Target, an ABC transporter domain-containing protein from Enterococcus (possibly one domain of it): MMEAIRFEQASYTKETLVLEQVSATFDRGKSYLIFSDARLELGLLTAVMTGLEPLSSGKLFYYGQEYTKHVHTTLHTAEIGAVFQKYNYIPALSAEENLYYYLQINKQPMKKAACRKYLASFGINGDSLKRPLQQLDLLIQKKYCLAKALVLSPKLLILDRLLSTLDFHSQEQIMIYLNKLANEEKTCVILLESEQFLGRYTDEVWGLNRGKLSFIKCI
Starting binder, a minibinder: MRYDLLFYAYQLRELEKMLKIFYRNYSEKAKKDKEKREELKKLLAKALKALEEQFDELKDEARSDGDFDPKKADKLIDDIDDVFNEMKKISKQ

Predicted complex (target, then binder):
């Protein structure tokens, strides 16, 4: 099993204690739930795991390579797919427009027809392709966020409370897809959620509490 | 909050890059219409100035601890959304 992301004696204590000397490895080919009832901790851990916020001490590795302490305000977008709580897309633009321009800023442009075909594979088609994302229902907006996070073919996917606002049927549909993606496409999928129930759909469940990131169980 | 500030700063950088590409594409479509190109250029300049001012404020907020205003952030995002819509509108007519 190849590692996707690894902490080595990692601490993060700036705004609040999130990690205290944590060593943990998350592998490609598995889906993970990281559970915490502290929403601030989940958001800060997301920022640390995506490289938007540096550790206070210790080391972070992506695919076996140490992430250096240079201040980075951009993601390693071909290496890490992410969905954040906010600011994932331009609300006034359609899914097609958002994806088309996102690909251009990441130096992997696609023709609009290819963008439409890709979005259709996430159930975003017909009228939904032309309307501003902010006018579409929440499930379609979440499917767009996931499509964007995956379009550059990353093998590490970090999802900050992607599912918490969706109904159970939608949550189950997406979780089944994500677990299949992890196992079949050898992607490391990490969901950060405040509902432990969602762990029934992941390979492993981990807890984040008072600076500890600890394994709880596997399925 | 520092959490919101980090993701907001990330979005602003993406918006800036997308805005420049959006302008380039619509300016090319309007290459035979000088009045449209001038109008697109003015919209871009106004949006870039607003983004630059916000980046300057983010540097100051990082130094001064906890002055991030989410209403101000949402307003700027809305203003940039309006610029995207106006560029689309200009390019069609």
């Amino acid at each position: 099993m190849m590692e996707a992301i690894r902490f080595e004696q990692a601490s993060y204590t700036k705004e609040t204690l999130v990690l205290e000397q944590v060593s943990a490895t998350f592998d490609r080919g598995k889906s993970y739930l990281i559970f915490s009832d502290a929403r601030l901790e989940l958001g800060l851990l997301t920022a640390v795991m995506t490289g938007l916020e540096p550790l206070s001490s210790g080391k972070l590795f992506y695919y076996g390579q140490e992430y250096t302490k240079h201040v980075h305000t951009t993601l390693h977008t071909a290496e890490i797919g992410a969905v954040f709580q906010k600011y994932n897309y331009i609300p006034a633009l359609s899914a097609e427009e958002n994806l088309y321009y996102y690909l251009q800023i990441n130096k992997q442009p696609m023709k609009k027809a290819a963008c439409r075909k890709y979005l259709a594979s996430f159930g975003i088609n017909g009228d939904s392709l032309k309307r501003p994302l902010q006018q579409l229902d929440l499930l379609i907006q979440k499917k767009y966020c996931l499509a964007k996070a995956l379009v550059l073919s990353p093998k590490l996917l970090i999802l900050d409370r992607l599912l918490s606002t969706l109904d159970f049927h939608s949550q189950e549909q997406i979780m089944i897809y994500l677990n299949k993606l992890a196992n079949e496409e050898k992607t490391c999928v990490i969901l950060l959620e405040s509902e432990q129930f969602l762990g029934r759909y992941t390979d492993e469940v981990w807890g984040l509490n008072r600076g500890k990131l600890s394994f709880i169980k596997c399925i | 909050m520092r959490y919101d500030l980090l993701f907001y700063a990330y979005q602003l950088r993406e918006l800036e890059k997308m805005l420049k590409i959006f302008y380039r594409n619509y300016s090319e479509k309007a290459k035979k219409d000088k009045e449209k190109r001038e109008e697109l250029k003015k919209l871009l300049a106004k949006a870039l100035k607003a983004l630059e001012e916000q980046f300057d404020e983010l540097k100051d907020e990082a130094r001064s601890d906890g002055d991030f205003d989410p209403k101000k952030a949402d307003k700027l995002i809305d203003d940039i959304d309006d610029v995207f819509n106006e560029m689309k509108k200009i390019s069609k007519q």

ABC transporters use ATP to move molecules across membranes. The site on this one combines a helix rich in tyrosine, running from Glu97 to Ile105, with loops that supply Leu52 and Glu53, the stretch from Val71 to Thr77, and the stretch from Phe84 to Leu93. Much of it is greasy or aromatic, but charges are dotted around it: Glu15, Glu53, Lys86, Glu97, Lys148. The starting binder lays its long first helix across this surface, with its N-terminal loop at one end and its third helix alongside. Structures and outcomes alike are a model's computations; nothing here has been measured.

What happens in trial 1 when the binder's N-terminal loop takes the edit Arg2→His and its first helix takes Arg24→Met? The pair is expected to make no real difference, so the starting design remains the running best. Arg2 forms a salt bridge with the target's Glu53 but also sits near Lys14, which repels it. His2 gives up both and rests against Glu15 instead. Arg24 only grazes Gln104, and Met24 loses even that. Perhaps the arginine's mixed surroundings leave little to lose.

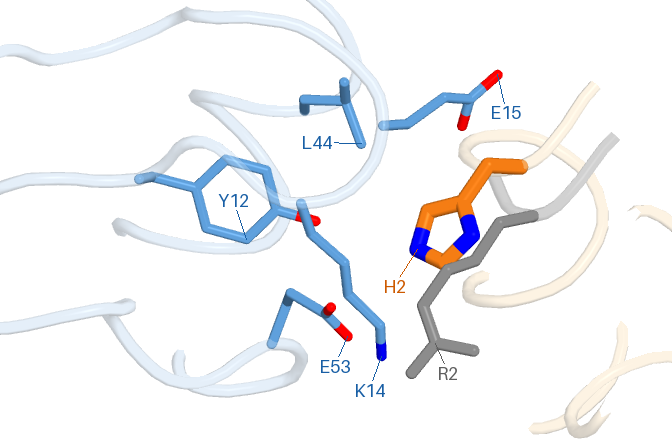
Binder edit Arg2→His near the target's Tyr12, Lys14, Glu15, Leu44 and Glu53, with the old side chain in gray, the new one in orange and the target's residues in blue. These views use one predicted model apiece and draw its polar contacts as dashes; only those that persist from model to model count as bonds in the text.

Can a charged residue stand in for an aromatic one near the start of the first helix? Trial 2 makes the edit Phe7→Glu, and it is expected to help, so it is carried forward. Phe7 lies against the target's Ala47, Leu52 and Phe84. Glu7 keeps Phe84, adds Gln85, and its side chain hydrogen-bonds to the backbone of Gln85 and Lys86. Elsewhere, the binder's Asp74 gains a salt bridge with Lys86. A likely reason is that polar backbone and a nearby lysine suit an acid better than a ring.

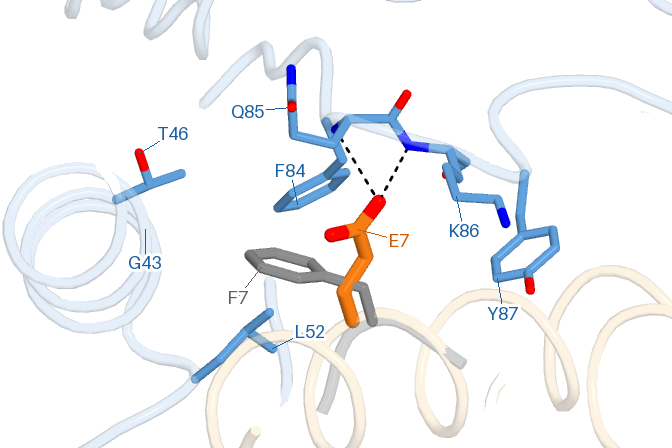
Binder edit Phe7→Glu beside the target's Gly43, Thr46, Leu52, Phe84, Gln85, Lys86 and Tyr87.

How does the binder respond to a bulkier ring in its loop and a trimmed side chain on its third helix? Trial 3 pairs Tyr3→Trp with Asp81→Ala, and together they are expected to hurt; the running best stands. Trp3 keeps Tyr3's neighbors, Leu40, Gly43 and Leu44, and adds Gln85. Ala81 loses contact with Pro91 and the hydrogen bond that Asp81 makes to the backbone of Ala92. Arg2 also comes away from Glu15 and Glu53. The lost hydrogen bond may matter, since alanine cannot replace it, but the trial cannot separate the two edits.

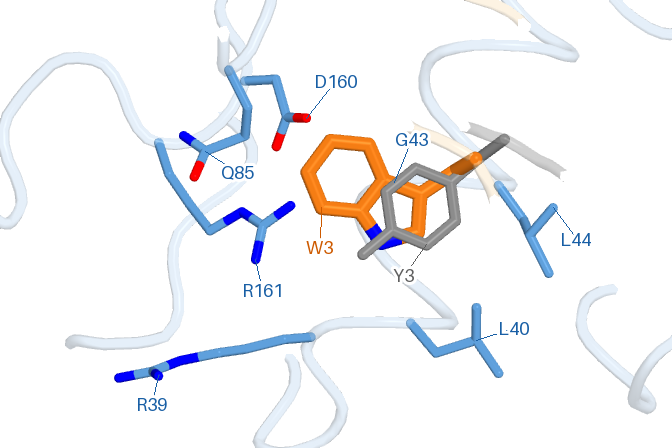
Binder edit Tyr3→Trp with the target's Arg39, Leu40, Gly43, Leu44, Gln85, Asp160 and Arg161.

What if the same two positions change more gently? Trial 4 combines Tyr3→Phe, which removes a hydroxyl, with Asp81→Asn, which removes a charge. The pair is expected to help a great deal and becomes the running best. Phe3 has no lasting contact with the target, and Arg2 loses its salt bridge with Glu53. Asn81, however, keeps Pro91, Ala92 and the hydrogen bond to Ala92's backbone, and adds another to the side chain of Gln134. Gln11 and Lys88 also gain hydrogen bonds to the target's backbone. The contacts point toward Asn81, perhaps because a neutral amide suits Gln134, but neither edit is tested alone.

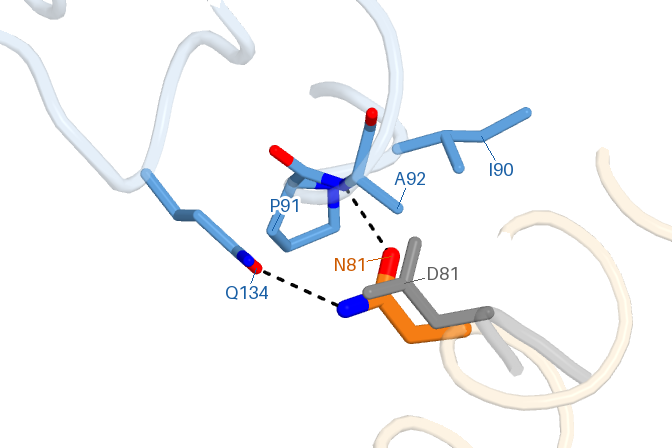
Binder edit Asp81→Asn near the target's Ile90, Pro91, Ala92 and Gln134.

Would a greasier side chain help midway along the first helix, near the target's tyrosines? Trial 5 makes the single edit Asn25→Met. It is expected to hurt badly, and the running best is unchanged. Asn25 makes only slight contact with Tyr101, and with Met25 the model can no longer place the binder with any confidence. That leaves no new contacts to compare, and the old ones do not explain so large a drop.

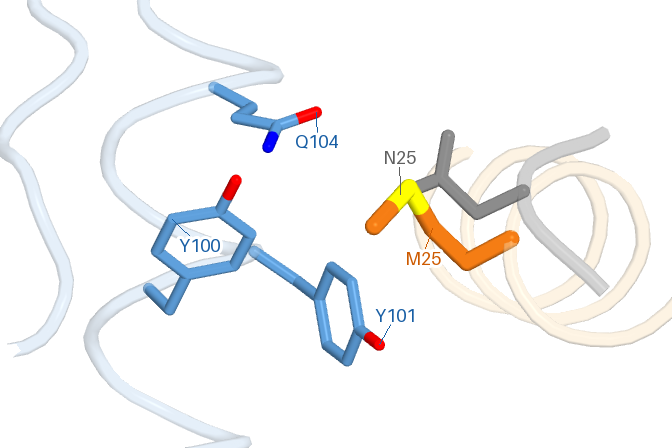
Binder edit Asn25→Met by the target's Tyr100, Tyr101 and Gln104.

Does Gln11, on the first helix, need to be polar? Trial 6 tests it with Gln11→Leu, an edit of similar size, and this is expected to hurt badly. The running best keeps its glutamine. Gln11 rests on the target's Tyr87 while its side chain hydrogen-bonds to the backbone of Lys86. Leucine could still lie against a ring but cannot form that bond, which probably contributes to the loss. The binder's placement is again too uncertain to read new contacts.

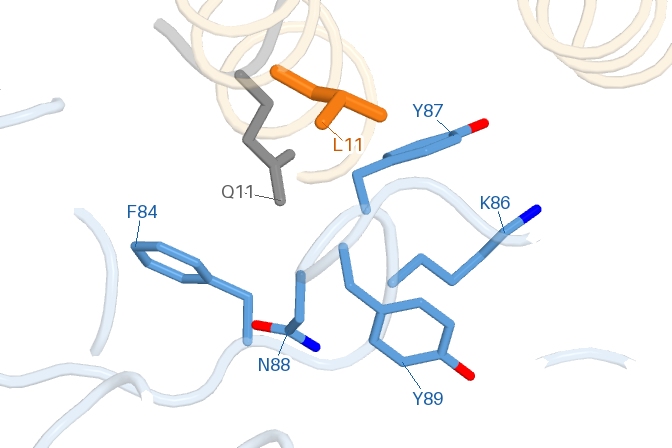
Binder edit Gln11→Leu facing the target's Phe84, Lys86, Tyr87, Asn88 and Tyr89.

What do a smaller side chain and a reversed charge do to the third helix? Trial 7 joins Phe84→Val and Lys88→Glu, and the two are expected to hurt badly, so neither is kept. The binder's Phe84 covers the target's Ile90 and Leu93. Lys88 touches Leu93, hydrogen-bonds to the backbone of Ala92 and forms a salt bridge with Glu97. A glutamate there would probably meet Glu97 as a repelling charge, while valine offers less surface than phenylalanine. The model gives no dependable placement, and the edits' effects cannot be separated.

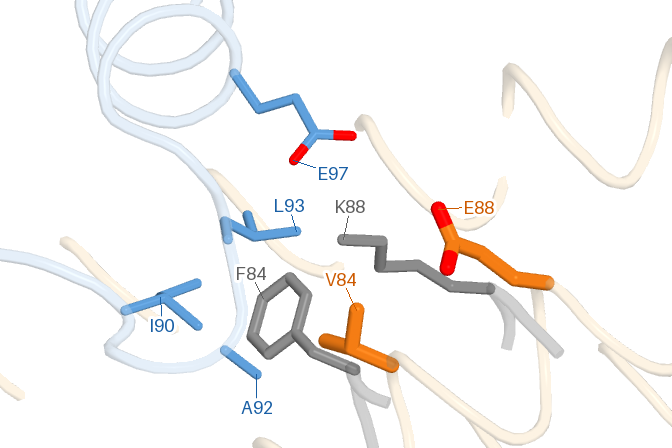
Binder edits Phe84→Val and Lys88→Glu near the target's Ile90, Ala92, Leu93 and Glu97.

Is any greasy side chain enough at position 10 of the first helix? Trial 8 swaps an aromatic for an aliphatic with Tyr10→Leu, and it is expected to hurt badly; the running best stays put. Tyr10 spreads over the target's Leu52, Thr74, Leu75 and Phe84, whereas Leu10 makes only light contact with Phe84. Around it, Glu7 leaves Leu52 and now lies near the like-charged Asp160, and Gln11 loses its hydrogen bond to the backbone of Lys86. The smaller leucine probably cannot cover the same patch.

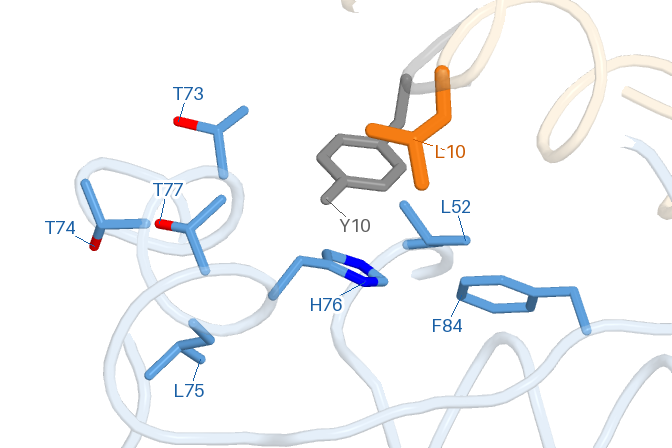
Binder edit Tyr10→Leu with the target's Leu52, Thr73, Thr74, Leu75, His76, Thr77 and Phe84.

What does flipping a charge do further along that helix? Trial 9 makes the edit Glu14→Arg, which is expected to hurt badly and is dropped. Both side chains lie against the target's Tyr102 and Ile105, so the greasy contact survives. The difference is at Lys148: Glu14 forms a salt bridge with it, while Arg14 brings a second positive charge close by. That repulsion is the likely reason, though Met18 also loses its contacts with Asn98 and Tyr102.

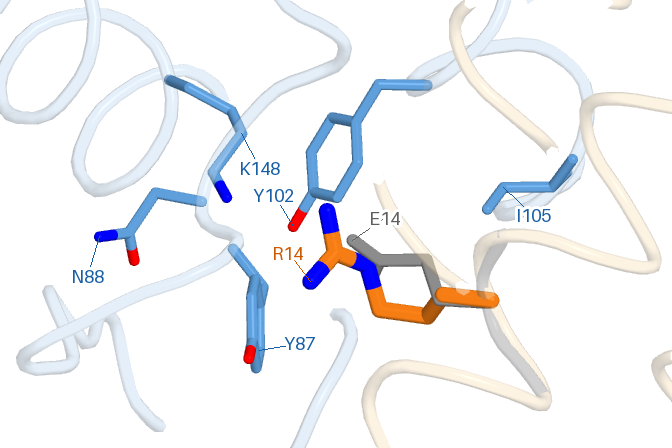
Binder edit Glu14→Arg near the target's Tyr87, Asn88, Tyr102, Ile105 and Lys148.

Can leucine do the work of proline and phenylalanine on the third helix? Trial 10 tries Pro70→Leu with Phe84→Leu. The pair is expected to hurt badly, leaving the running best as it was. Pro70 just brushes the target's Tyr87, while Phe84 sits firmly against Ile90 and Leu93. Losing the aromatic ring may be the greater cost, but the model cannot place this binder confidently, and the trial does not show which edit is to blame.

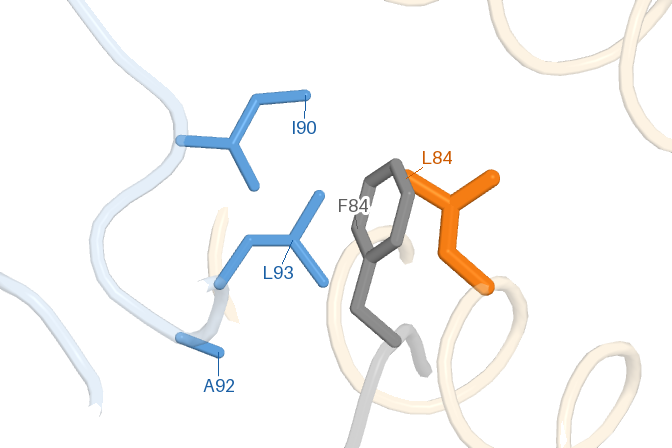
Binder edit Phe84→Leu beside the target's Ile90, Ala92 and Leu93.

What if a greasy residue at the start of the first helix becomes polar while the third helix loses a side chain? Trial 11 pairs Leu6→Gln with Asn85→Gly, and they are expected to help, so both are carried forward. Leu6 touches the target's Leu52 and Glu53; Gln6 keeps only Glu53. Asn85 has faint contact with Ala92 and Gln134, and Gly85 keeps just a trace of the first. Lys88 now rests on Glu97 but loses its hydrogen bond to Ala92's backbone. A polar side chain may suit charged Glu53 better, though the edits arrive together.

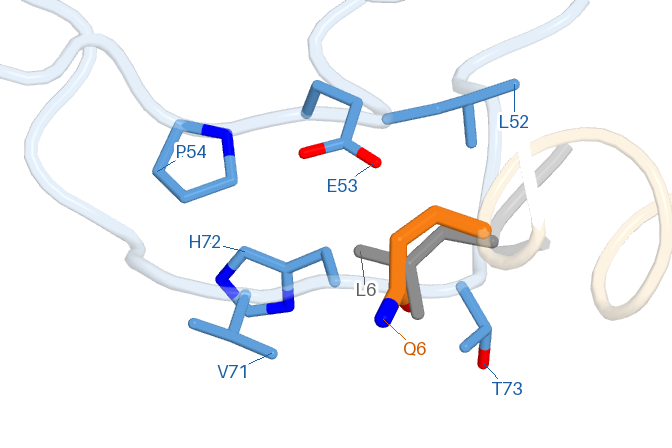
Binder edit Leu6→Gln by the target's Leu52, Glu53, Pro54, Val71, His72 and Thr73.

Are the acids at positions 7 and 74 replaceable? Trial 12 answers with Glu7→Pro and Asp74→Leu together, a pair expected to hurt, and the running best holds. Pro7 touches the same target residues as Glu7, Leu52 and Phe84. Leu74 lies against Tyr87 but gives up Asp74's salt bridge with Lys86 and its hydrogen bond to Tyr87. Losing that charge pairing is a plausible cause, although proline's share remains unknown.

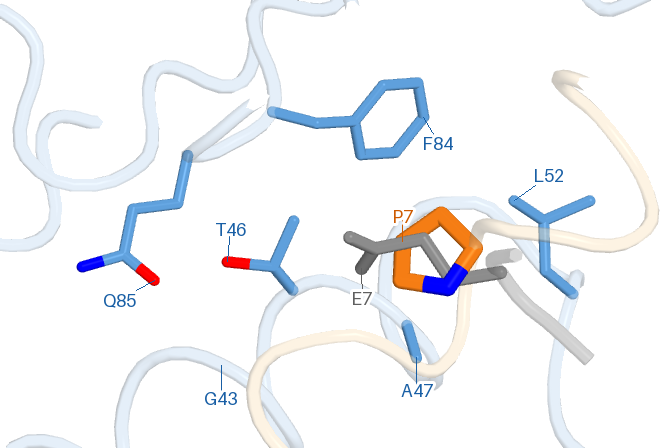
Binder edit Glu7→Pro near the target's Gly43, Thr46, Ala47, Leu52, Phe84 and Gln85.

Does position 81 accept a longer, charged side chain? Trial 13 makes Asn81→Glu alongside Met1→Asn in the loop. Together they are expected to hurt, and neither is kept. Residue 1 makes only marginal contact with the target either way. Glu81 reaches Ile90 and Pro91 but loses Ala92 and both of Asn81's hydrogen bonds, to Ala92's backbone and to Gln134. Those losses are the likelier reason, though the edits are not separated.

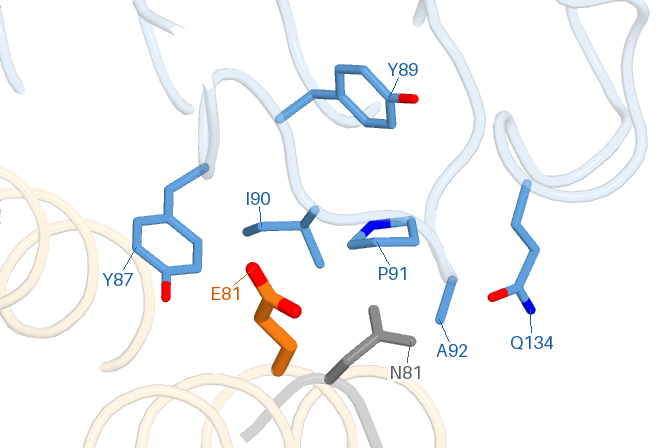
Binder edit Asn81→Glu with the target's Tyr87, Tyr89, Ile90, Pro91, Ala92 and Gln134.

How much does the glutamine at position 6 matter by itself? Trial 14 restores the original residue with Gln6→Leu while leaving Gly85 in place. This is expected to hurt badly, so Gln6 stays in the running best. Leu6 regains Leu52 and still touches Glu53, yet the binder's Asp4 moves away from Glu53 and Lys88 leaves Leu93. More greasy contact at this spot does not pay, perhaps because Glu53 favors a polar neighbor. With glycine at 85, at least, glutamine is clearly preferred.

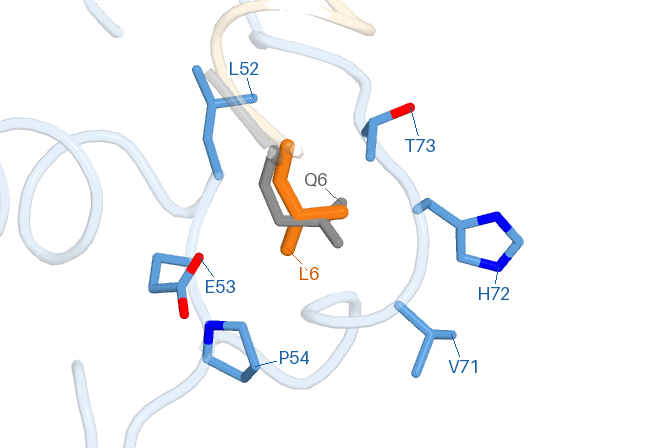
Binder edit Gln6→Leu near the target's Leu52, Glu53, Pro54, Val71, His72 and Thr73.

Can the binder lose an aromatic ring at position 8? Trial 15 combines Tyr8→Leu with Met1→Ser, and the pair is expected to change next to nothing, so the running best is kept. Leu8 still lies against the target's Tyr87, as Tyr8 does, and Ser1 grazes Arg39 where Met1 grazes Leu40. Gln11 trades its packing against Tyr87 for a hydrogen bond to that residue's backbone. Greasy contact with Tyr87 may be all that position 8 needs.

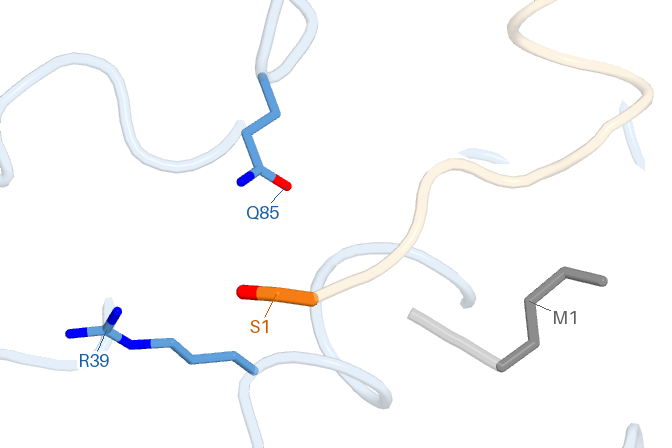
Binder edit Met1→Ser near the target's Arg39 and Gln85, with the old binder laid onto the new pose.

The overall best is the design from trial 11. It carries Phe3, Gln6, Glu7, Asn81 and Gly85, and is predicted to bind far better than the start.

Final binder: MRFDLQEYAYQLRELEKMLKIFYRNYSEKAKKDKEKREELKKLLAKALKALEEQFDELKDEARSDGDFDPKKADKLIDDINDVFGEMKKISKQ

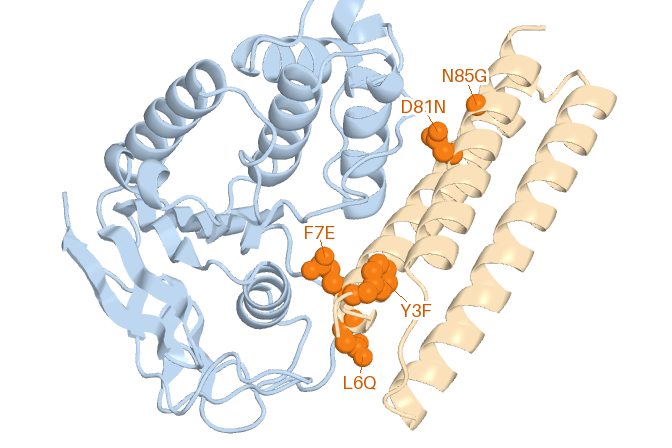
The whole final complex, with the target in pale blue, the binder in pale orange and the side chains that differ from the start as orange spheres.

So what does this target want from a binder? The predictions favor a long helix whose side chains match a patchwork of grease and charge. Tyr10 carries the patch around Leu52, Leu75 and Phe84, where a broad aromatic is favored over leucine. Glu14 should stay negative to pair with Lys148. Gln11 should stay able to hydrogen-bond to the loop's backbone. Near Glu53, Gln6 is favored over leucine, and at position 7 glutamate is favored over phenylalanine. Asn25 is also best left alone, for reasons the contacts do not show.

On the third helix the lessons are less certain, because every edit there came with another. The predictions are consistent with a neutral amide at 81, a large aromatic at 84 against Ile90 and Leu93, a positive charge at 88 facing Glu97, and an acid at 74 facing Lys86. Leu15, Met18, Ile21 and Phe22 supply much of the greasy contact with Ile90 and the tyrosine-rich helix, but none of them was varied.

What to avoid is a charge facing its like, as at Lys148, and grease where a side chain is hydrogen-bonding to the target's backbone. Extra contact is not a reliable guide either: Leu6 touches more of the target than Gln6, and is predicted to do much worse.